# Pairing a minibinder with a strand edge of LptC

An exposed β-strand poses an awkward chemical problem: its backbone offers hydrogen bonds to almost any partner strand, so recognition must also come from side chains. Here that meant accommodating a mixture of charges, hydroxyls and aromatic rings on LptC, the periplasmic protein of the LPS export ABC transporter, from Cryomorphaceae. The binder was an 87-residue miniprotein. Every structure and binding outcome here was computed, and none was measured.

Target sequence: MEKVLEFSDYDSPPIRSTLDAYYTYTDSGNVKNTLRAGKLDQYQTPDSTYSKISKGFELTFYDANAEFDGRLTAKNGYISGDNSMMIARDSVVFTNKEKETLHTEELFWYQDSAKVYTDKFVTIERADAVIYGKGLTSNQNFTNYVIKDVTGVINIEDEPEEQKEQ

Starting binder: NLDPNLVGSIRITVPVNDDPDDLREIVAEARLDGDALTRTATIGDRSLTIHERLVPVPGVSSVFDEDYLEASLIDIARQALRVLLNQ

The two are predicted to dock like this:
């Protein structure tokens, strides 16, 4: 307990701080990813570097045709030194190309497995339903996902009930 | 050729695929326009570009000194190696 509190209060100063950072990864002339971060702080330990993002971020994925393939936003983020893991925290929104949208407070992204994960409460907004649950795993572009514990579903009807002028 | 915003460049050659004869060149450049810093690292057909805004620190003689710019170039070259070389 006291060691966890000491680590929380004992941060080394960052080796690099920037505002309005905008990353673009390009392969053969095609943008594959972009990351916009309001503030990015980079830290170094003896073994590694890592980054913390504050003041919001937006990570956008593009498919092989350079078309939108998903977007992740949050207020805070963490990027491991080898880029193998990212954590999004606080007001996390994850949207696929079909505009299905995940809301949660914490989301892990593991680059090697191309998977995202949370054990927190989730809300998924679809065109036909809103799904509530706790826990989720998904592929990186949010087209194939499993909700660990579904706690509610609200179906959206095919037509507006109550047109008042029937 | 003559780019007034180019403030630094490095070129690094690294072996890849555990083969000392299979060498890749990483070219990193930094450009500064006012407080807008743009760094680009290129390996073959792949590139990583970082655009960011520097914040002046009062009381520090220079935030743009040679050591900071060299560290910035080394930093993006390291990031590019990790991100762009998926061998």
């Amino acid at each position: 307990m006291e060691k966890v509190l000491e680590f929380s209060d004992y941060d080394s100063p960052p080796i690099r701080s920037t505002l309005d950072a905008y990353y673009t990864y390009t392969d053969s002339g095609n943008v594959k990813n972009t990351l916009r971060a309001g503030k990015l702080d980079q830290y170094q330990t003896p073994d590694s570097t890592y980054s913390k993002i504050s003041k919001g971020f937006e990570l956008t994925f593009y498919d092989a045709n350079a078309e939108f393939d998903g977007r992740l936003t949050a207020k805070n983020g963490y990027i491991s030194g080898d880029n193998s893991m990212m954590i999004a925290r606080d007001s996390v929104v994850f949207t696929n190309k079909e505009k299905e949208t995940l809301h949660t407070e914490e989301l892990f992204w593991y680059q090697d497995s191309a998977k995202v994960y949370t054990d927190k409460f989730v809300t998924i907004e679809r065109a036909d339903a809103v799904i509530y649950g706790k826990g989720l795993t998904s592929n990186q572009n949010f087209t194939n996902y499993v909700i660990k514990d579904v706690t509610g579903v609200i179906n959206i009807e095919d037509e507006p009930e109550e047109q008042k002028e029937q | 050729n003559l780019d007034p915003n180019l403030v630094g460049s490095i070129r690094i050659t690294v072996p890849v695929n555990d083969d000392p004869d299979d060498l890749r060149e990483i070219v990193a450049e930094a450009r500064l326009d006012g407080d807008a810093l743009t760094r680009t690292a290129t390996i073959g057909d792949r590139s990583l570009t970082i655009h960011e805004r520097l914040v002046p620190v009062p009381g520090v003689s220079s935030v743009f000194d040679e050591d900071y710019l060299e560290a910035s170039l080394i930093d993006i070259a390291r990031q590019a190696l990790r991100v762009l070389l998926n061998q």

In the starting model, binder strand 4 paired with the target stretch from Leu19 to Thr26, while the binder's helix reached target Arg16 and Tyr25. Each candidate was compared with the parent sequence, meaning the best design up to that point. All substitutions were in the binder.

## The paired strand and its neighbours

When introduced together, p.Asp45Gly and p.Arg53Asn greatly impaired predicted binding. Asp45, in the loop before strand 4, had shared a backbone hydrogen bond with target Ser28. Arg53, on the strand, had paired with and rested against target Leu19 while forming a salt bridge to Asp20. The candidate could not be placed reliably. Glycine may have loosened the loop, and asparagine lacks arginine's charge and reach, but their effects were not separated.

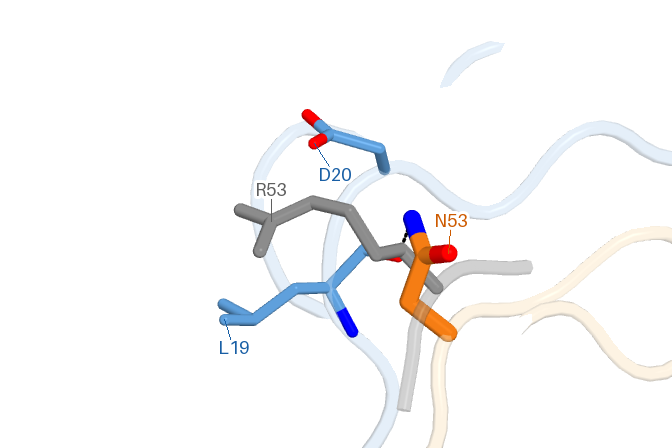
Close-up of p.Arg53Asn, with the old side chain gray, the new one orange and target Leu19 and Asp20 blue. Dashes in these pictures mark polar contacts in a single prediction; the description keeps to bonds found in a majority of the models.

As for p.Arg39Lys, on strand 3, modelled binding was about the same, and the parent sequence stayed. Arg39 had sat near the like charge of target Arg16, whereas lysine made no lasting contact. The pose shifted: binder Ser47 traded target Thr26 for Ser28, Leu48 settled against target Tyr25, and Asp45 and Arg46 gave up contacts. Any relief of repulsion may have been offset by this rearrangement.

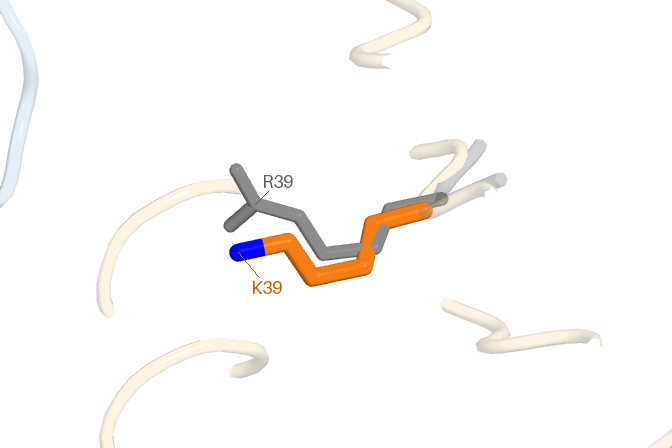
Close-up of p.Arg39Lys, with the old binder laid onto the new pose and no target residue near enough to draw.

Following p.Thr49Glu and p.His51Lys, the binder was predicted to bind more tightly, and this became the parent sequence. Both strand 4 positions kept their backbone bonds, to target Thr24 and Tyr22 respectively, although lysine lost histidine's packing on Tyr22. Binder Val55 gained a backbone bond to target Ser17, extending the pairing. Glutamate and lysine two positions apart share a strand face and might stabilize it through charge attraction, but neither could be credited alone.

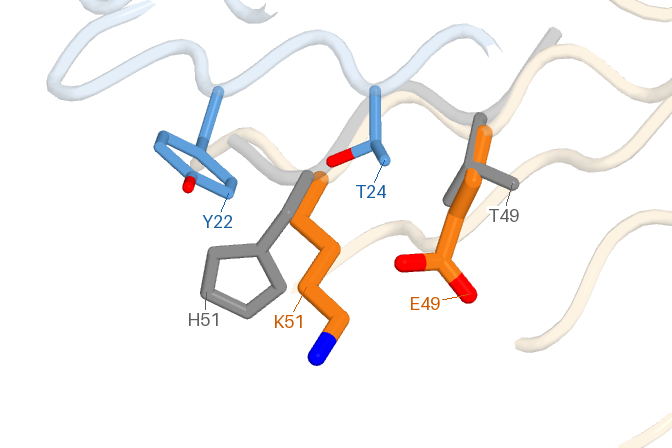
Close-up of p.Thr49Glu and p.His51Lys with target Tyr22 and Thr24.

## The helix and the loops

Introducing p.Gln79Val and p.Asn86Ser impaired predicted binding. Helical Gln79 had grazed target Tyr23, and valine instead grazed Asn83. Position 86, in the tail, had no persistent contact either way. The contacts explained little, though β-branched valine generally suits helices less well than glutamine.

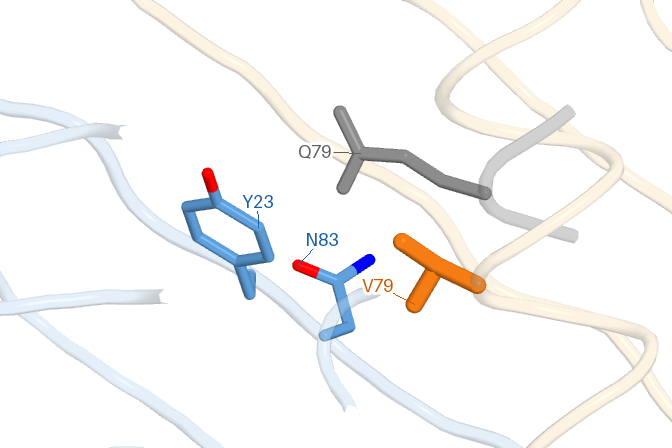
Close-up of p.Gln79Val with target Tyr23 and Asn83.

With p.Val60Arg, the binder was modelled as binding more tightly, and the substitution was carried forward. Neither side chain at this loop position held a target contact. A positive charge might complement the acidic target from a distance, but that was conjecture.

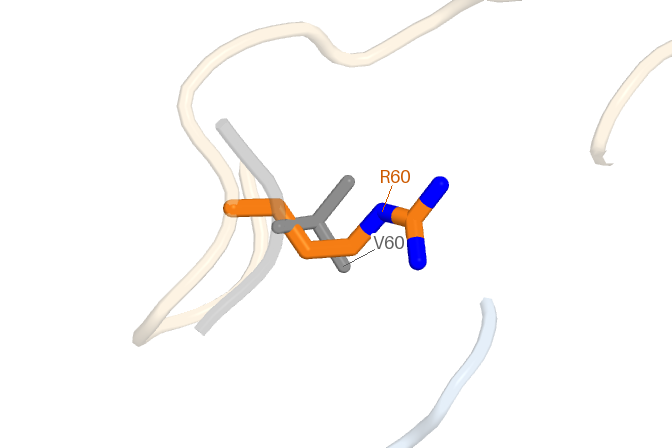
Close-up of p.Val60Arg, with no target residue near enough to draw.

After p.Asp45Pro and p.Glu52Asn, the binder was expected to bind far less tightly. No dependable pose emerged. In the parent sequence, Asp45 had bonded to and leaned on target Ser28. Glu52, on strand 4, had formed a salt bridge with target Arg16, hydrogen-bonded to Thr18 and nestled against Thr18 and Ala21. Short, neutral asparagine could not supply that salt bridge, while proline lacks a backbone NH and restricts a loop. Either could have caused the loss.

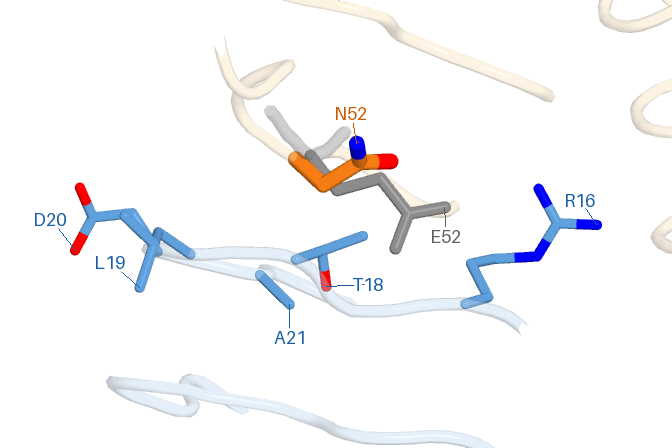
Close-up of p.Glu52Asn with target Arg16, Thr18, Leu19, Asp20 and Ala21.

On its own, p.Asn86Thr impaired predicted binding. In the current parent sequence, Asn86 in the tail hydrogen-bonded to target Gln111, and threonine held no contact. The amide's reach may have mattered, although that bond had been absent when serine was tried earlier.

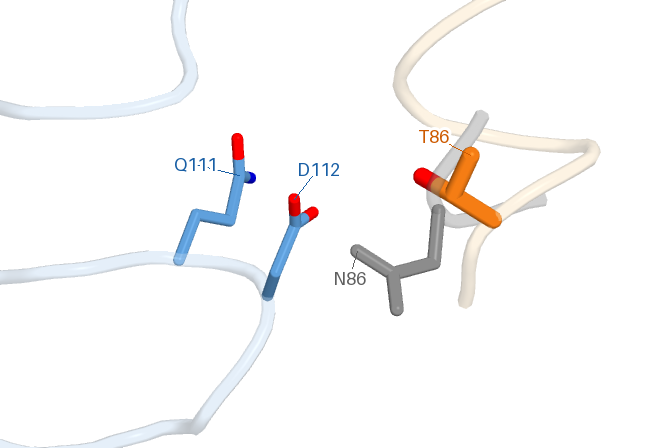
Close-up of p.Asn86Thr with target Gln111 and Asp112.

## The charged surfaces beside the strand

For p.Glu49Gln with p.Tyr68Arg, computed binding was far looser, and the binder had no reliable placement. Glu49 had paired with target Thr24, and helical Tyr68 had both hydrogen-bonded to and lain against target Arg16. Placing another arginine there plausibly replaced attraction with repulsion, though the lost charge at 49 could also have contributed.

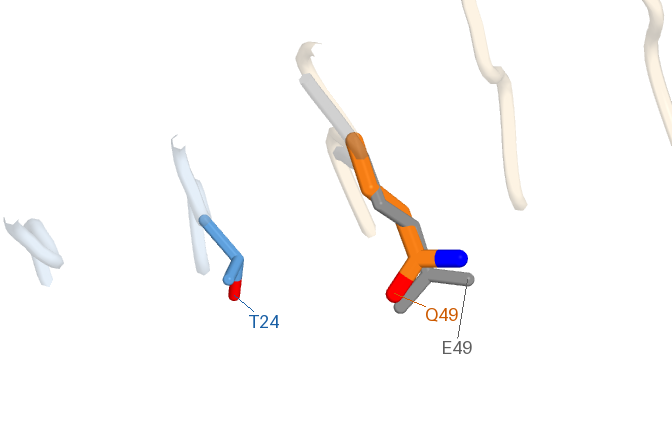
Close-up of p.Glu49Gln with target Thr24.

Following p.Arg39Gln and p.Asp45Asn, predicted binding was much weaker. Glutamine removed the like charge near target Arg16 and only brushed it, and asparagine preserved the loop's contacts with Ser28. Yet binder Tyr68 let go of target Arg16, and Leu84 left target Tyr25. These conservative-looking changes seemed to unsettle the helix indirectly.

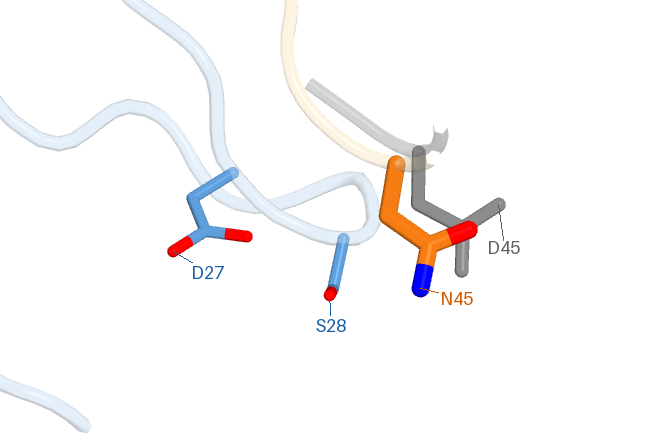
Close-up of p.Asp45Asn with target Asp27 and Ser28.

When introduced together, p.Glu49Val and p.Arg82His impaired modelled binding. Valine kept the strand's backbone bond to target Thr24. On the binder's helix, Arg82 had lain against target Asp82 and Asn83, while histidine met Asp82 and Ser84. Being mostly neutral, histidine probably suited this acidic patch less well, but the change at 49 confounded that reading.

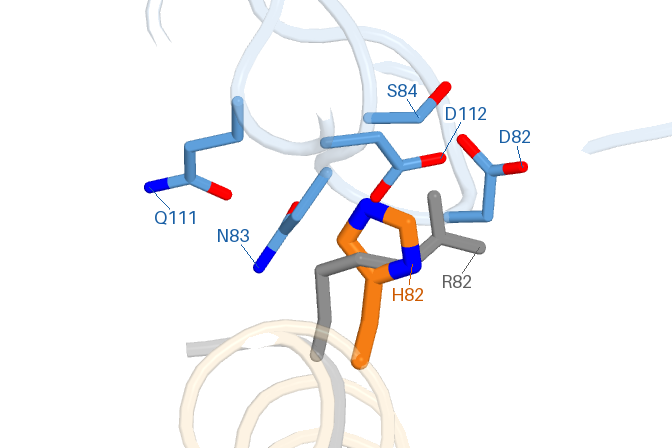
Close-up of p.Arg82His with target Asp82, Asn83, Ser84, Gln111 and Asp112.

As for p.Arg39Asn with p.Arg82Met, the prediction was looser binding. Asn39 only skimmed target Arg16, and binder Ser72 lost its hydrogen bond to that residue. Methionine still lay against target Asp82 but left Asn83, offering arginine's flexibility without its charge. Neutralizing position 39 again brought no net gain, though again alongside another substitution.

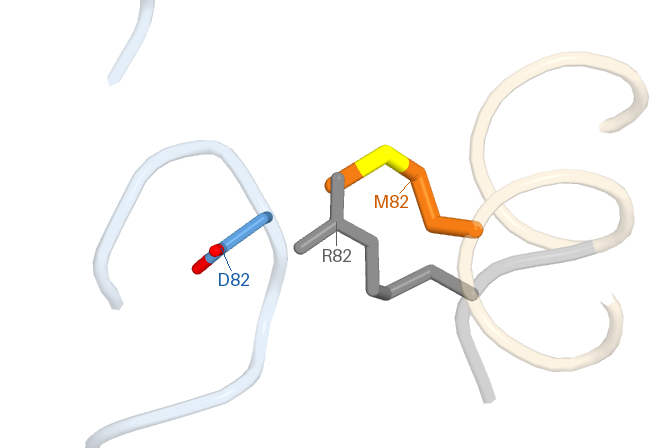
Close-up of p.Arg82Met with target Asp82, the old binder laid onto the new pose.

## The tail and the start of strand 4

After p.Gln87Asn, the binder was expected to bind far less tightly. This terminal residue had no stable target contact before or after losing one methylene, so the contacts did not explain the large drop.

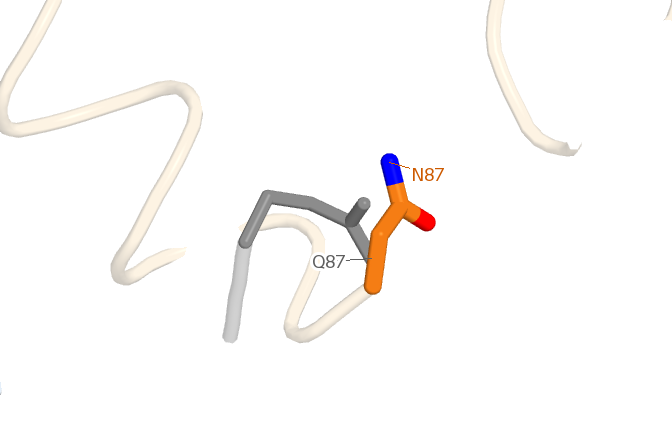
Close-up of p.Gln87Asn, with no target residue near enough to draw.

Introducing p.Asp45Ser and p.Leu84Trp impaired predicted binding. Serine kept the loop's contacts with target Ser28 and added hydrogen bonds to Asp27 and Ser28. On the helix, however, tryptophan lost leucine's packing on target Tyr25, and binder Ser72 released target Arg16. The indole may have been too bulky, outweighing any benefit from serine.

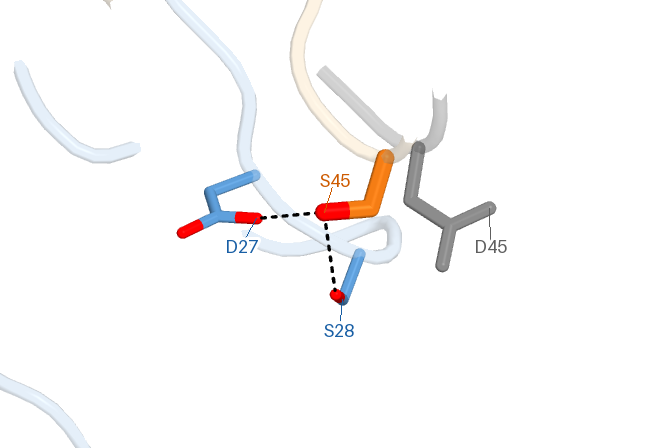
Close-up of p.Asp45Ser with target Asp27 and Ser28.

With p.Leu48Met, modelled binding was looser. Leu48, on strand 4, had lightly touched target Tyr23 and Thr24. Methionine brushed only Thr24, and binder Asp45 stopped leaning on target Ser28. Branched leucine may have supported this end of the strand better than a flexible chain did.

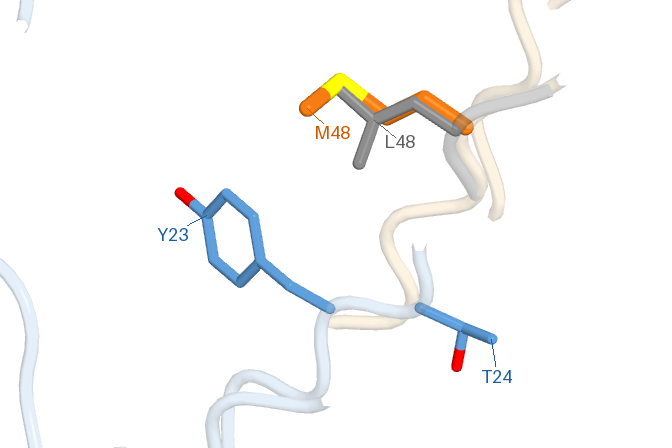
Close-up of p.Leu48Met with target Tyr23 and Thr24.

Following p.Arg46Asp, predicted binding was much weaker. Arg46, early in strand 4, had rested on target Asp27 and formed a salt bridge with it, whereas aspartate merely grazed Ser28. The pose moved, and binder Asp45 and Ser47 lost their backbone bonds to target Ser28 and Thr26, although Leu48 gained packing on target Tyr25. Setting acid against acid most likely pried this end of the pairing apart.

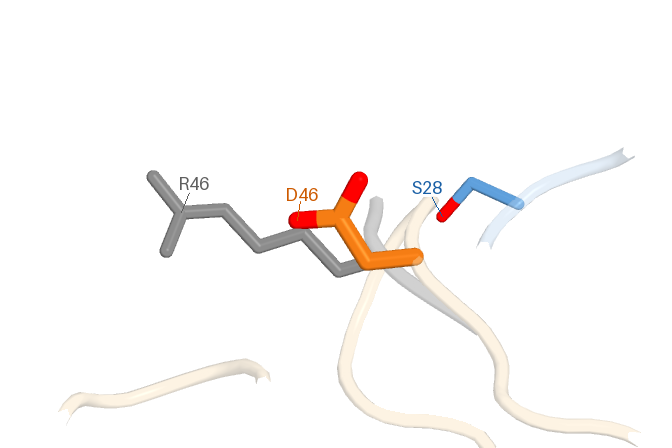
Close-up of p.Arg46Asp with target Ser28, the old binder laid onto the new pose.

## The strand face and the surroundings of target Arg16

When introduced alone, p.Glu49Leu greatly impaired predicted binding. The backbone bond to target Thr24 survived and binder Lys51 gained packing on target Tyr22, but binder Ser72 lost its bond to target Arg16. Glutamate's side chain therefore seemed to matter indirectly, perhaps by partnering Lys51. That would fit the earlier valine and glutamine candidates, though the contacts did not account for the size of the loss.

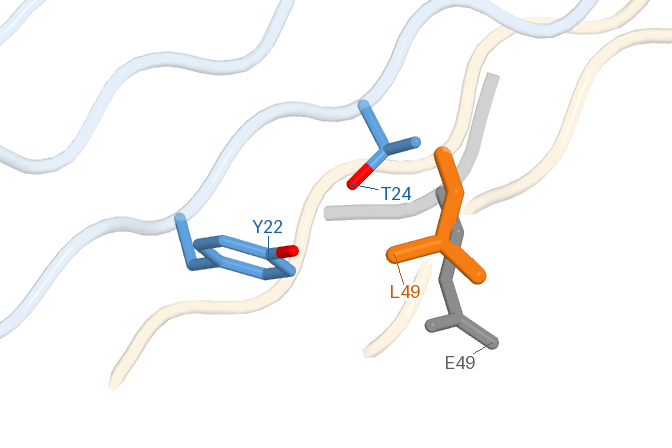
Close-up of p.Glu49Leu with target Tyr22 and Thr24.

For p.Ser72Asp with p.Arg82Asp, both on the helix, computed binding was looser. Asp72 turned serine's hydrogen bond with target Arg16 into a salt bridge, but binder Tyr68 lost its hold on that arginine. The new aspartate at 82 withdrew from target Asp82 and Asn83, plausibly through repulsion, and binder Leu84 left target Tyr25. The added salt bridge apparently could not compensate.

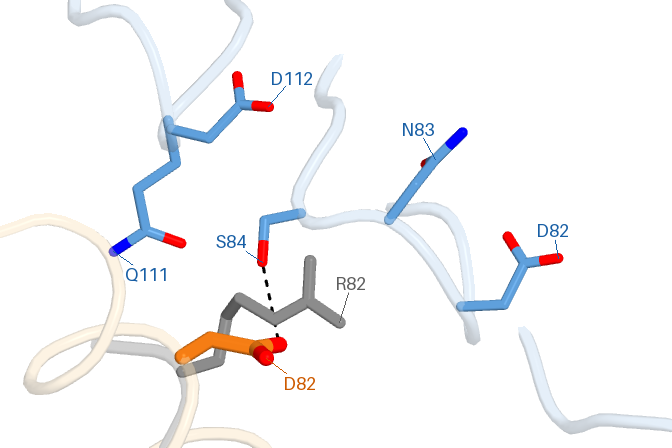
Close-up of p.Arg82Asp with target Asp82, Asn83, Ser84, Gln111 and Asp112.

Following p.Leu37Met and p.Leu54Val, the binder was predicted to bind more tightly, and both were kept. On strand 3, methionine brushed target Arg16 as leucine had. On strand 4, valine added Arg16 to leucine's light contacts with target Ser17 and Thr18. Elsewhere, binder Val57 gained packing on target Ile15, and Arg82 gained a salt bridge to target Asp112. Valine's preference for strands may have helped seat the binder, but neither substitution was tested alone.

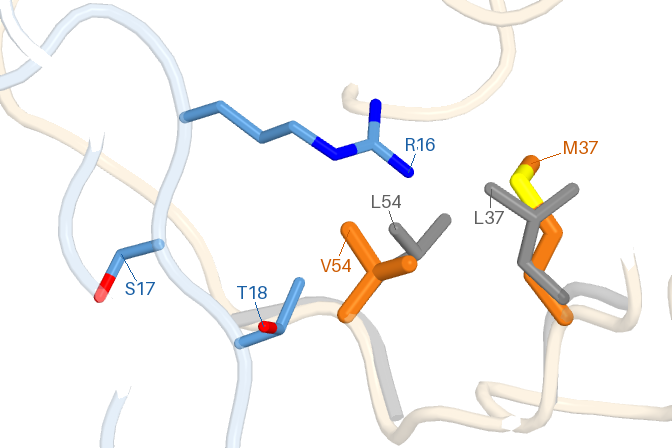
Close-up of p.Leu37Met and p.Leu54Val with target Arg16, Ser17 and Thr18.

## The whole interface

That candidate was the best overall, combining p.Leu37Met, p.Thr49Glu, p.His51Lys, p.Leu54Val and p.Val60Arg. It was predicted to bind far better than the start, with a confidently modelled interface.

Final binder: NLDPNLVGSIRITVPVNDDPDDLREIVAEARLDGDAMTRTATIGDRSLEIKERVVPVPGRSSVFDEDYLEASLIDIARQALRVLLNQ

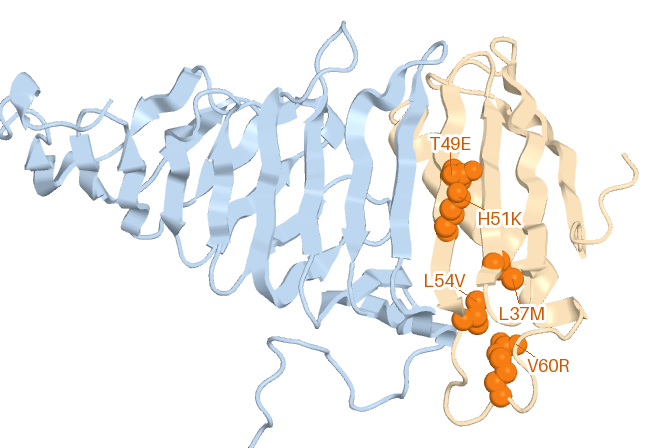
The final complex, with the target pale blue, the binder pale orange and side chains that differ from the start as orange spheres.

The predictions favored a long strand pairing, with binder positions 45, 47, 49, 51, 53 and 55 bonding through their backbones along the target from Ser28 to Ser17. Complementary charges lined it: Arg46 for target Asp27, Glu52 for Arg16 and Arg53 for Asp20. Only Arg46 was tested alone. Glutamate was preferred at 49, alongside Lys51.

On the helix, the models favored hydroxyl-bearing Tyr68 and Ser72 beside target Arg16, and a long positive side chain at 82 facing the acidic patch of target Asp82 and Asp112. Modest hydrophobic side chains completed the fit, with Ile50 on target Tyr23, Val83 and Leu84 on Tyr25, Val55 on Leu19 and Val57 on Ile15. Arg60, Leu48, Asn86 and Gln87 were also preferred, despite slight, variable or absent contacts.

The predictions argued against an acid at 46, leucine at 49 and methionine at 48. On evidence from paired substitutions only, they also discouraged arginine at 68, tryptophan at 84, replacing Asp45, and removing the native charge at 39, 52, 53 or 82. Above all, they favored keeping the strand pairing and the helix contacts intact together, since a new local bond did not make up for losses elsewhere.